User: An arginine with an aspartate for a neighbour sits amid the binding site on this HTH arsR-type domain-containing protein from an unclassified Rathayibacter. How does the starting antibody Fv meet that surface?

Target: MTTRDSFELPDDVLAASDAFGNRVRLAIIDFLVQSGPSTRGAIASALSVNLKTLQFHLAGLRSLGILRVRALQASTGDWHRQEYVLDRARLDVLVLALQEWSAPPQS

Starting Fv: VH: EVQLQQSGPELVQPGASVKISCKTSGYTFTSYVMHWVKQSHGKSLEWIGGIFPSLDKASYKQSFKDKATLTVDKSSSTAYMELNSLTSEDSAVYYCATTNLDYWGQGTLVTVSA VL: DILLTQSPAILSVSPGERVSFSCRASQSVYKFLHWFQQRINGSPRLLIEYASALESGIPSRFSGSGSGTDFTLTINSVESEDIADYYCQQNYRFPYTFGSGTKLEIK

This is the structural model for those sequences.
Amino acid sequence: MTTRDSFELPDDVLAASDAFGNRVRLAIIDFLVQSGPSTRGAIASALSVNLKTLQFHLAGLRSLGILRVRALQASTGDWHRQEYVLDRARLDVLVLALQEWSAPPQS
Amino acid sequence: EVQLQQSGPELVQPGASVKISCKTSGYTFTSYVMHWVKQSHGKSLEWIGGIFPSLDKASYKQSFKDKATLTVDKSSSTAYMELNSLTSEDSAVYYCATTNLDYWGQGTLVTVSA
Amino acid sequence: DILLTQSPAILSVSPGERVSFSCRASQSVYKFLHWFQQRINGSPRLLIEYASALESGIPSRFSGSGSGTDFTLTINSVESEDIADYYCQQNYRFPYTFGSGTKLEIK
């Protein structure tokens, strides 16, 4: 069994593989592009994905810097809510990393 | 706490070059784009370009492609913008900003004397 | 380049009034439209990201709405400290662009 650590690739190429190489993660990104900041429940409902699976992928995307979490402003005694927010600059970095990695070497 | 500290004001002659620094602290410099923004007196903000420190790769607004050069020094967490062939139209305040433009430097006034 | 058209150029209102700022994009930016405040001699300050997400520390009298091409920033009850220039900005596509700005004046 091989692990990702056995591959000598640039860090941002590996991060891009983790972010874009999964259908659920791409669907999360696509939904947030369309809808803007959204709660976990809204994302789960829109994608028809159970909350456990969704939480796993949200955590992964967050660790990759693709998502941030913002706390909603205080509300009167209600459930504390969080929204997931795309970091567009981080997405651009990962796309560019793939472009640079796949291009022919330059002198 | 995130801080972006820019170099001080520049008074320069037409045709010269100037290099503005933006020293950062309080976040992971290599993980976020550093943006540069121009503001001429009494005018709107104009995005110049952004540099991806992890790749040392910049993207520019077309009108700035031959005017500005963005670089980074990852070891000092400092971004730089060099403006060349200065004219009076380049007189402005220049800002660095990062992390989806939620952290901004204090601005650097560049004055190109006649 | 995506053009952001802000109107009007100047808003002059009395303290306590509700005021709205308009920003129109030349093509859809989805929710990738953000609002900034700039007081005299200050750096721009992010108020609203992704059209409607209020930044931490920004007073709740500020709100944003819209998606696609038409966006609105609203101050529910203007205070004297709100005297500033207000800009919209898009980061949907390079090059990122700002609107021409709207100056808020208090009578």

Reply: Every structure and outcome here is a model's prediction, not a measurement. Numbering runs sequentially along each chain; HC and LC mark the binder's heavy and light chains.

That arginine, target Arg88, hydrogen-bonds to the LC Tyr92 backbone. The LC also covers target Val33 to Pro37 and the nearby strands, where LC Glu49 pairs with target Arg68. The HC lies along the target helix from Ala89 to Glu100.

User: Compare HC Y32T/LC F32E with the start. Which is predicted to bind more tightly?

Reply: The variant, which becomes the baseline. In CDR-L1, LC Phe32 rested against target Val33, Leu86 and Arg88; glutamate trades that packing for a salt bridge to Arg88. In CDR-H1, HC Thr32 gives up tyrosine's faint touch on target Asp87, and elsewhere HC Lys57 stops packing against target Glu100. The charge pair plausibly explains the gain, though neither replacement is isolated.

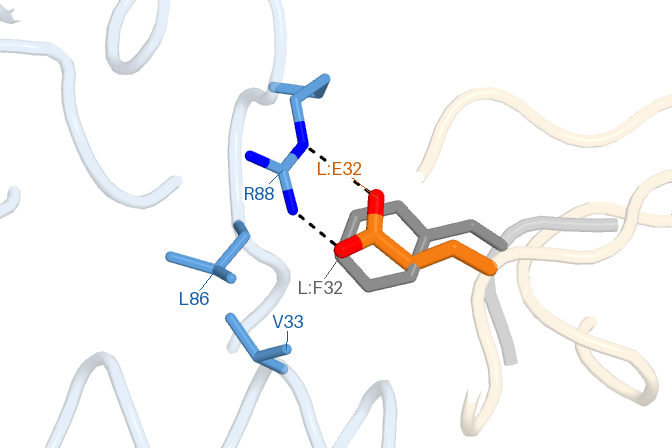
LC F32E, with the old side chain gray, the new one orange, and target Val33, Leu86 and Arg88 blue. The close-ups each come from a single predicted structure, whose polar contacts are dashed; a bond that most other predictions lack is treated as absent in the text.

User: Is HC F52Y/LC Y30S enhancing, neutral or detrimental for predicted affinity?

Reply: Strongly detrimental, and no reliable pose emerges. HC Phe52 in CDR-H2 lay against target Val93 and Leu96, and LC Tyr30 in CDR-L1 against target Val33 and Gln34. A hydroxyl may suit the first, greasy patch poorly, while serine offers the second less surface.

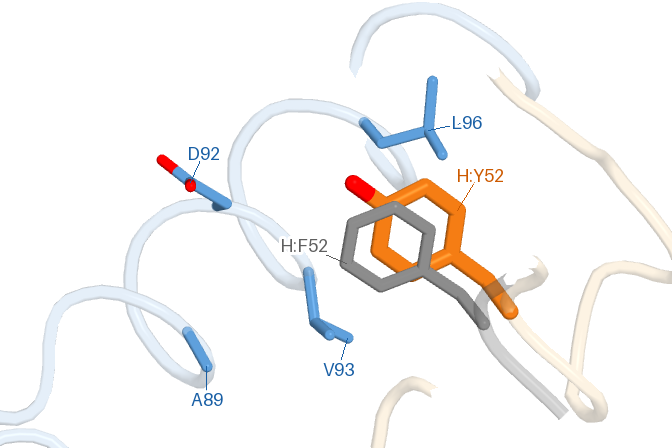
HC F52Y beside target Ala89, Asp92, Val93 and Leu96.

User: How does HC L55Y/LC Y50L affect the modelled bound state?

Reply: It is greatly destabilised, leaving the placement uncertain. HC Leu55 in CDR-H2 fitted against target Leu96 and Ala97, where tyrosine may be too bulky. LC Tyr50 in CDR-L2 covered target Pro37 and Val85 and hydrogen-bonded to the Leu86 backbone, a bond leucine's side chain cannot make.

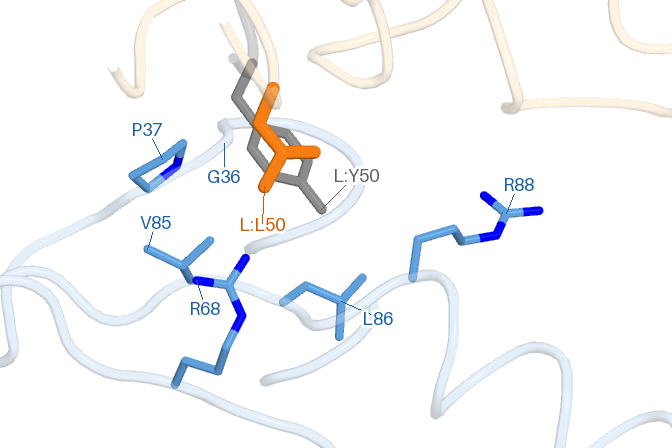
LC Y50L among target Pro37, Val85 and Leu86.

User: Which should bind more tightly, LC L54W/N91D or the baseline?

Reply: The baseline, by a wide predicted margin; the variant has no dependable pose. LC Leu54 in CDR-L2 bonded to target Arg70 through its backbone, and LC Asn91 in CDR-L3 leaned on target Arg88. Tryptophan keeps that backbone and aspartate could complement arginine, so the old contacts do not explain the loss.

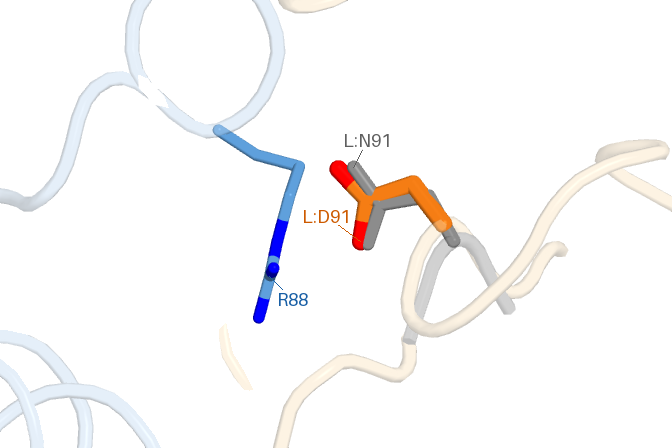
LC N91D next to target Arg88.

User: How would you classify LC Y30W/Y50D?

Reply: As very detrimental to predicted affinity, with the complex unresolved. Tryptophan enlarges the ring that met target Val33 and Gln34. Aspartate removes the ring over target Pro37 and Val85, and is probably too short and polar to stand in for it.

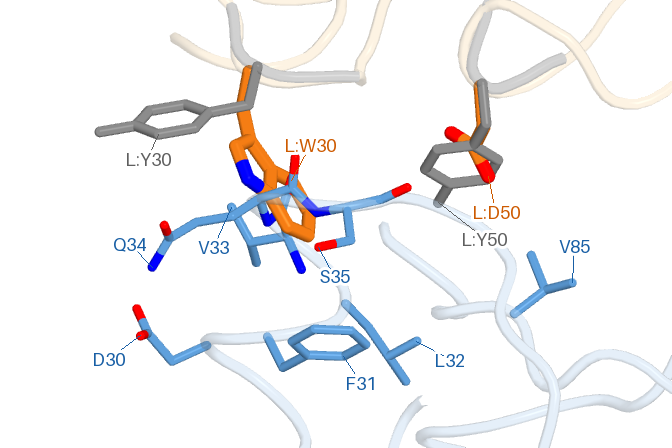
LC Y30W/Y50D laid onto the earlier design's pose, near target Val33, Gln34 and Val85.

User: What does LC F94R/Y96M do to the bound state?

Reply: It is predicted to destabilise it. Both CDR-L3 residues met target Asp92, LC Phe94 by packing and LC Tyr96 by a hydrogen bond. The arginine only grazes that aspartate, forming no salt bridge, and methionine makes no lasting contact. HC Lys57 regains its packing on target Glu100, apparently too little to compensate.

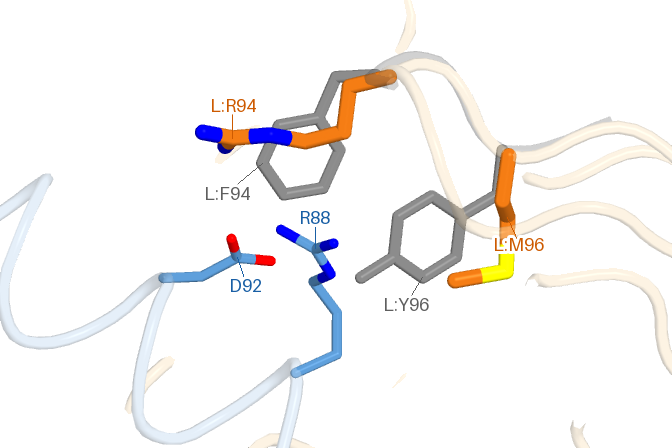
LC F94R/Y96M with target Arg88 and Asp92.

User: Between LC Y50D/Y96M and the baseline, which is the tighter predicted binder?

Reply: The baseline, by far. The variant cannot be placed reliably, but it lacks two tyrosines that hydrogen-bonded to the target, one at the Leu86 backbone and one at Asp92. Losing both may loosen separate parts of the interface at once.

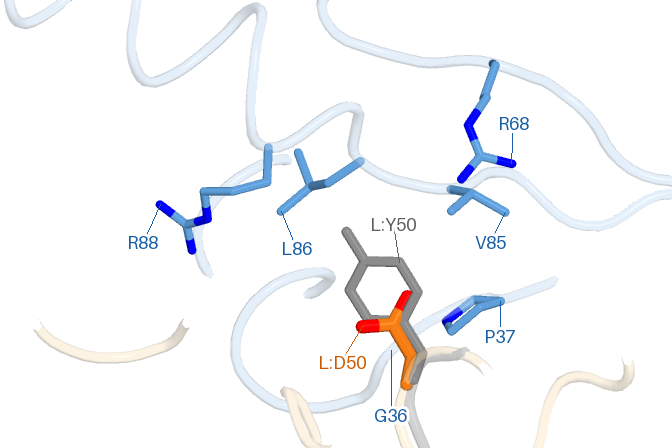
LC Y50D laid onto the earlier design's pose, near target Pro37, Val85 and Leu86.

User: Is LC A53S/Y92W enhancing, neutral or detrimental?

Reply: Sharply detrimental in the prediction, with no trustworthy pose. LC Ala53 in CDR-L2 sat against target Arg70, and LC Tyr92 in CDR-L3 against target Val33. Added polarity at the first or bulk at the second could be responsible; the contacts do not settle it.

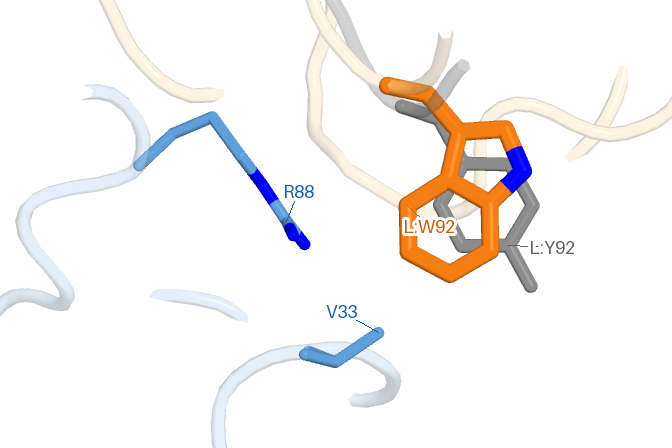
LC Y92W beside target Val33 and Arg88.

User: How would you characterise the bound state with LC Y30E/Y50D?

Reply: Heavily destabilised in the model, and without a settled geometry. Carboxylates replace rings that covered target Val33, Gln34, Pro37 and Val85, and burying charge on uncharged surface is generally costly. All three variants with LC Asp50 fare badly, which casts suspicion on it, although each has a second replacement.

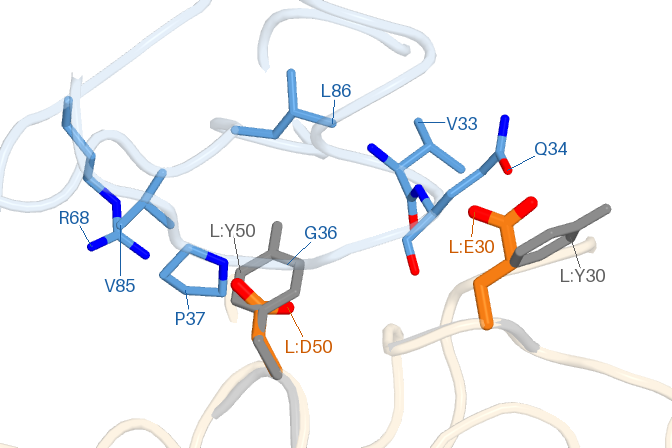
LC Y30E/Y50D laid onto the earlier design's pose, with target Val33, Gln34, Pro37 and Val85.

User: Compare HC T99H/LC Y92R with the baseline. Which is expected to bind more tightly?

Reply: The variant, by a large margin, and both replacements carry forward. In CDR-H3, HC His99 keeps threonine's contact with target Ala89 and adds a hydrogen bond to Asp87. Neighbouring HC Asn100 now bonds to target Asp87 and the Ala89 backbone, and HC Lys57 packs against target Glu100 again.

LC Arg92 loses tyrosine's contact with target Val33 and brings a like charge near Arg88. That looks unfavourable, so the HC hydrogen bonds are the likelier source of this round's gain.

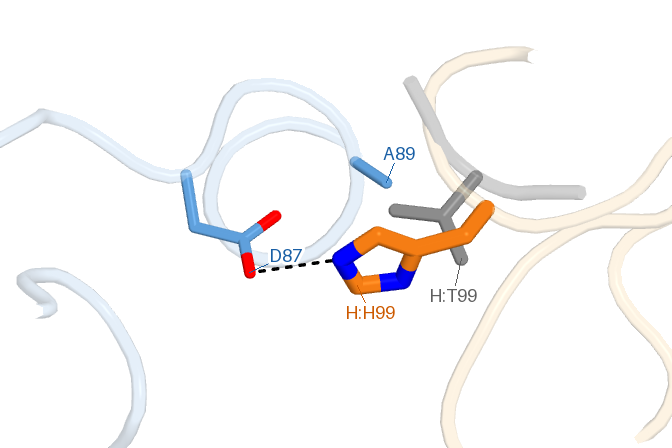
HC T99H with target Asp87 and Ala89.

User: How would you classify HC T32D/LC K31T?

Reply: Detrimental to predicted affinity. LC Thr31 in CDR-L1 keeps lysine's packing on target Ser35 and Gly36 and adds hydrogen bonds to the Val33 and Gly36 backbones. LC Tyr50 and LC Ala53 gain contacts too. HC Asp32 skims target Ala89, where threonine skimmed Val93 as well. These contacts leave the decline unexplained.

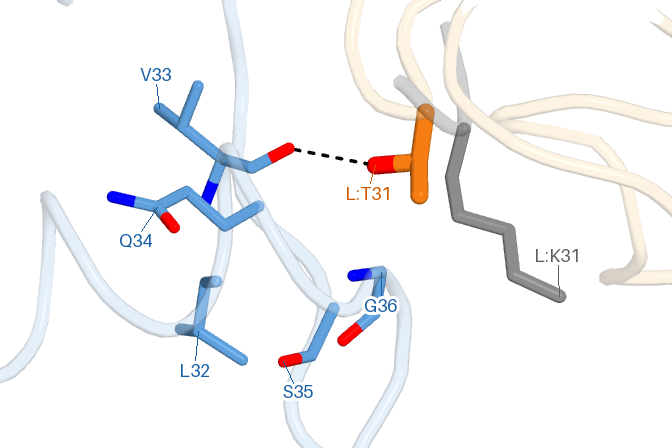
LC K31T beside target Val33, Ser35 and Gly36.

User: What is the impact of HC T32Y/LC K31Y on the bound state?

Reply: A large predicted destabilisation. LC Tyr31 meets target Ser35 and Gly36 as lysine did, and the restored HC Tyr32 has no stable contact. Target Arg70 gains salt bridges to LC Glu49 and LC Glu55 but loses LC Ala53. HC Asn100 also loses both hydrogen bonds, which may matter more than anything at the replaced positions.

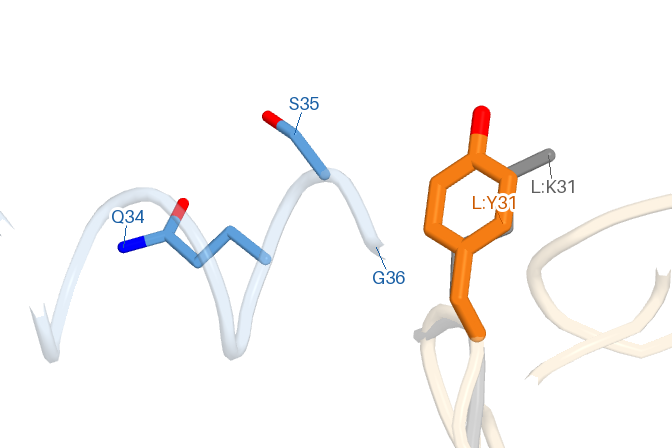
LC K31Y near target Gln34, Ser35 and Gly36.

User: Which should hold the target more tightly, HC S31Q/LC Y30G or the baseline?

Reply: The model prefers the baseline. LC Gly30 only brushes target Val33 and Gln34, which tyrosine covered, and HC Gln31 in CDR-H1 loses serine's light touch on target Val93. New contacts appear, including HC Ser54 with target Asp12, but the HC Asn100 bonds and HC Lys57 packing disappear. The losses seem to outweigh the gains.

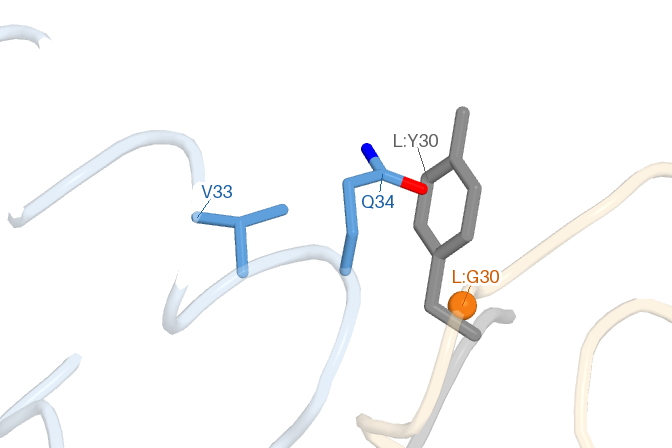
LC Y30G with target Val33 and Gln34.

User: Is HC F29R/LC R92L enhancing, neutral or detrimental for predicted affinity?

Reply: Enhancing, so this becomes the baseline. HC Phe29 in CDR-H1 had no lasting target contact, whereas arginine forms a salt bridge with target Asp87. LC Leu92 hardly meets target Val33 and Arg88, but removes the like charge. Either change could help.

HC Ser31 also gains a hydrogen bond to target Arg90, and HC Ser54 one to target Asp12. HC His99 settles against target Asp87, while HC Phe52 loses contact with target Asp92.

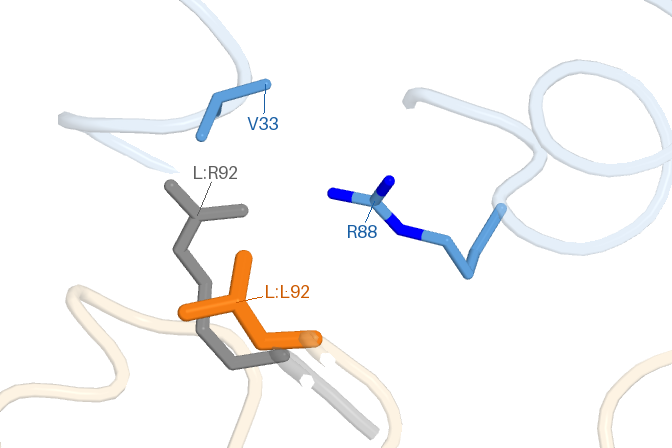
LC R92L beside target Val33 and Arg88.

User: How does the bound state respond to HC L55R/N100P?

Reply: It is predicted to be far less stable, with no clear pose. Arginine puts charge where leucine met the nonpolar target Leu96 and Ala97. Proline cannot reproduce asparagine's hydrogen bonds to target Asp87 and Ala89, and may also reshape CDR-H3.

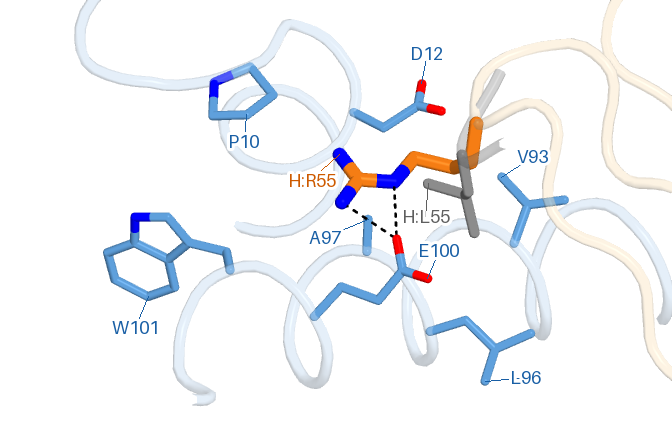
HC L55R among target Val93, Leu96, Ala97 and Glu100.

User: Set HC H99Y/LC Y50K against the baseline. Which is the tighter predicted binder?

Reply: The baseline. LC Lys50 preserves tyrosine's contacts with target Pro37, Val85 and the Leu86 backbone, perhaps because it offers both length and a hydrogen-bond donor, unlike leucine or aspartate. HC Tyr99 keeps target Ala89 but leaves Asp87 for Arg88 and a hydrogen bond to Asp92, and HC Asn100 loses its bond to target Ala89. The disturbed CDR-H3 network is a plausible cause.

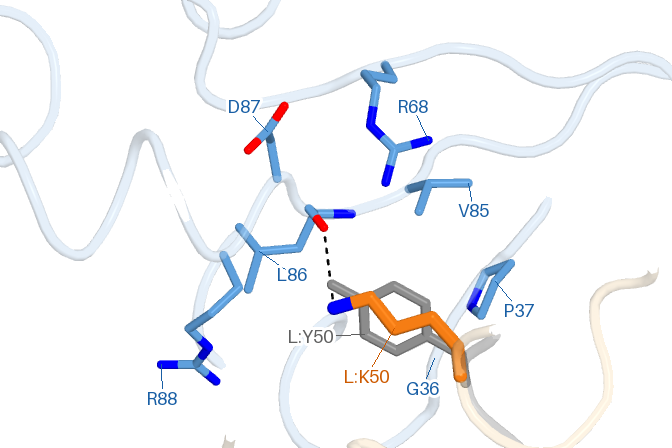
LC Y50K with target Pro37, Val85 and Leu86.

User: How would you classify HC S54N/LC F94N?

Reply: Neutral for predicted affinity, so the baseline stays. In CDR-H2, HC Asn54 reduces serine's hydrogen bond with target Asp12 to a glancing touch, and LC Asn94 loses phenylalanine's packing on target Asp92. Some packing shifts elsewhere too. Both contacts appear dispensable, hinting that the earlier LC F94R/Y96M loss owed more to removing tyrosine or adding arginine.

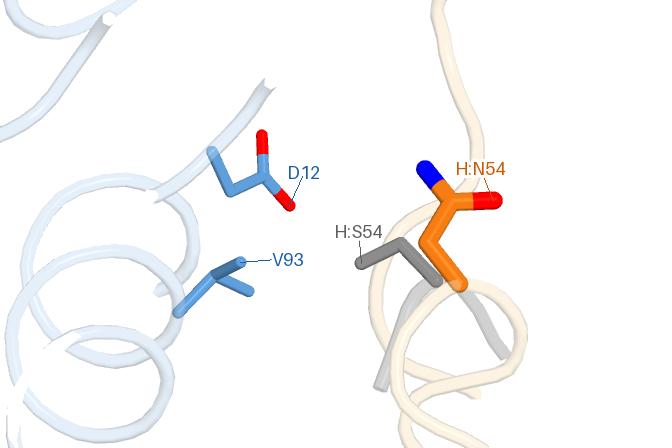
HC S54N near target Asp12 and Val93.

User: How would you characterise the bound state with HC S54G/LC E32K?

Reply: Severely destabilised in the prediction, with no credible pose. Glycine removes the hydroxyl that bonded to target Asp12, and lysine reverses the charge paired with target Arg88. Since the previous round tolerates losing the first bond, repulsion is the likelier cause, though glycine's flexibility could contribute.

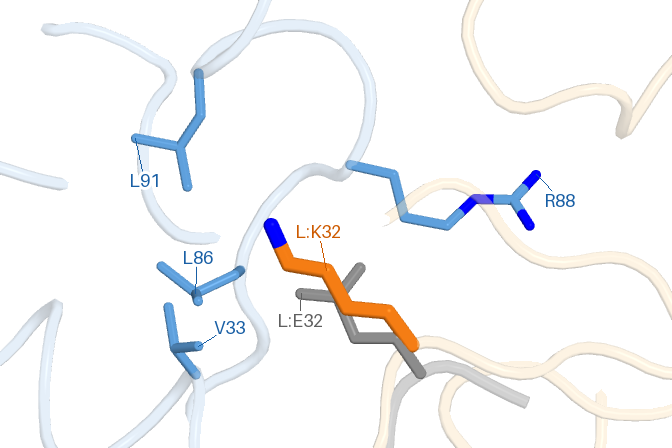
LC E32K beside target Val33, Leu86 and Arg88.

User: Which design comes out best overall?

Reply: The one carrying HC F29R/Y32T/T99H and LC F32E/Y92L, which is predicted to bind far better than the start, with a confidently modelled interface.

Final Fv: VH: EVQLQQSGPELVQPGASVKISCKTSGYTRTSTVMHWVKQSHGKSLEWIGGIFPSLDKASYKQSFKDKATLTVDKSSSTAYMELNSLTSEDSAVYYCATHNLDYWGQGTLVTVSA VL: DILLTQSPAILSVSPGERVSFSCRASQSVYKELHWFQQRINGSPRLLIEYASALESGIPSRFSGSGSGTDFTLTINSVESEDIADYYCQQNLRFPYTFGSGTKLEIK

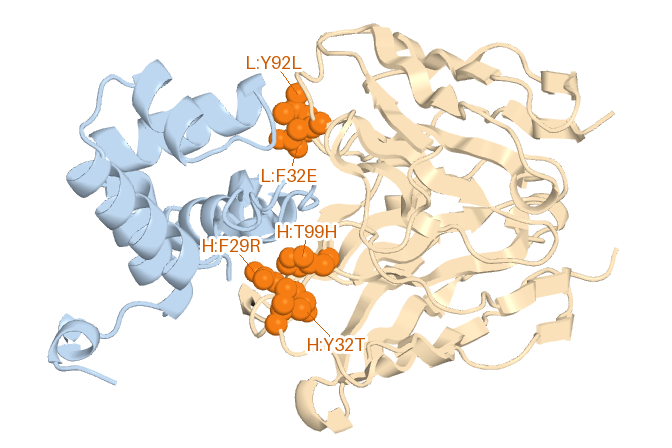
The whole final complex, with the target pale blue, the binder pale orange and side chains that differ from the start as orange spheres.

User: What does this target want from a binder?

Reply: Because the replacements come in pairs, individual preferences are inferred. The predictions favour complementary partners for two adjacent target charges: an acid at LC position 32 for target Arg88, and a cation and hydrogen-bond donors, HC Arg29, His99 and Asn100, for target Asp87.

Around these, they favour hydrophobic HC Phe52 and Leu55 on the target helix at Val93, Leu96 and Ala97. They also favour three tyrosines: LC Tyr30 over target Val33 and Gln34, LC Tyr50 spanning target Pro37 and Val85 to reach the Leu86 backbone, and LC Tyr96 bonding to target Asp92. HC position 54 and LC position 94 tolerate asparagine.

They disfavour positive charge at LC position 32, a short acid at LC position 50, added polarity or bulk against the helix's hydrophobic patch, and changes that disturb the CDR-H3 hydrogen bonds, even when new contacts form elsewhere.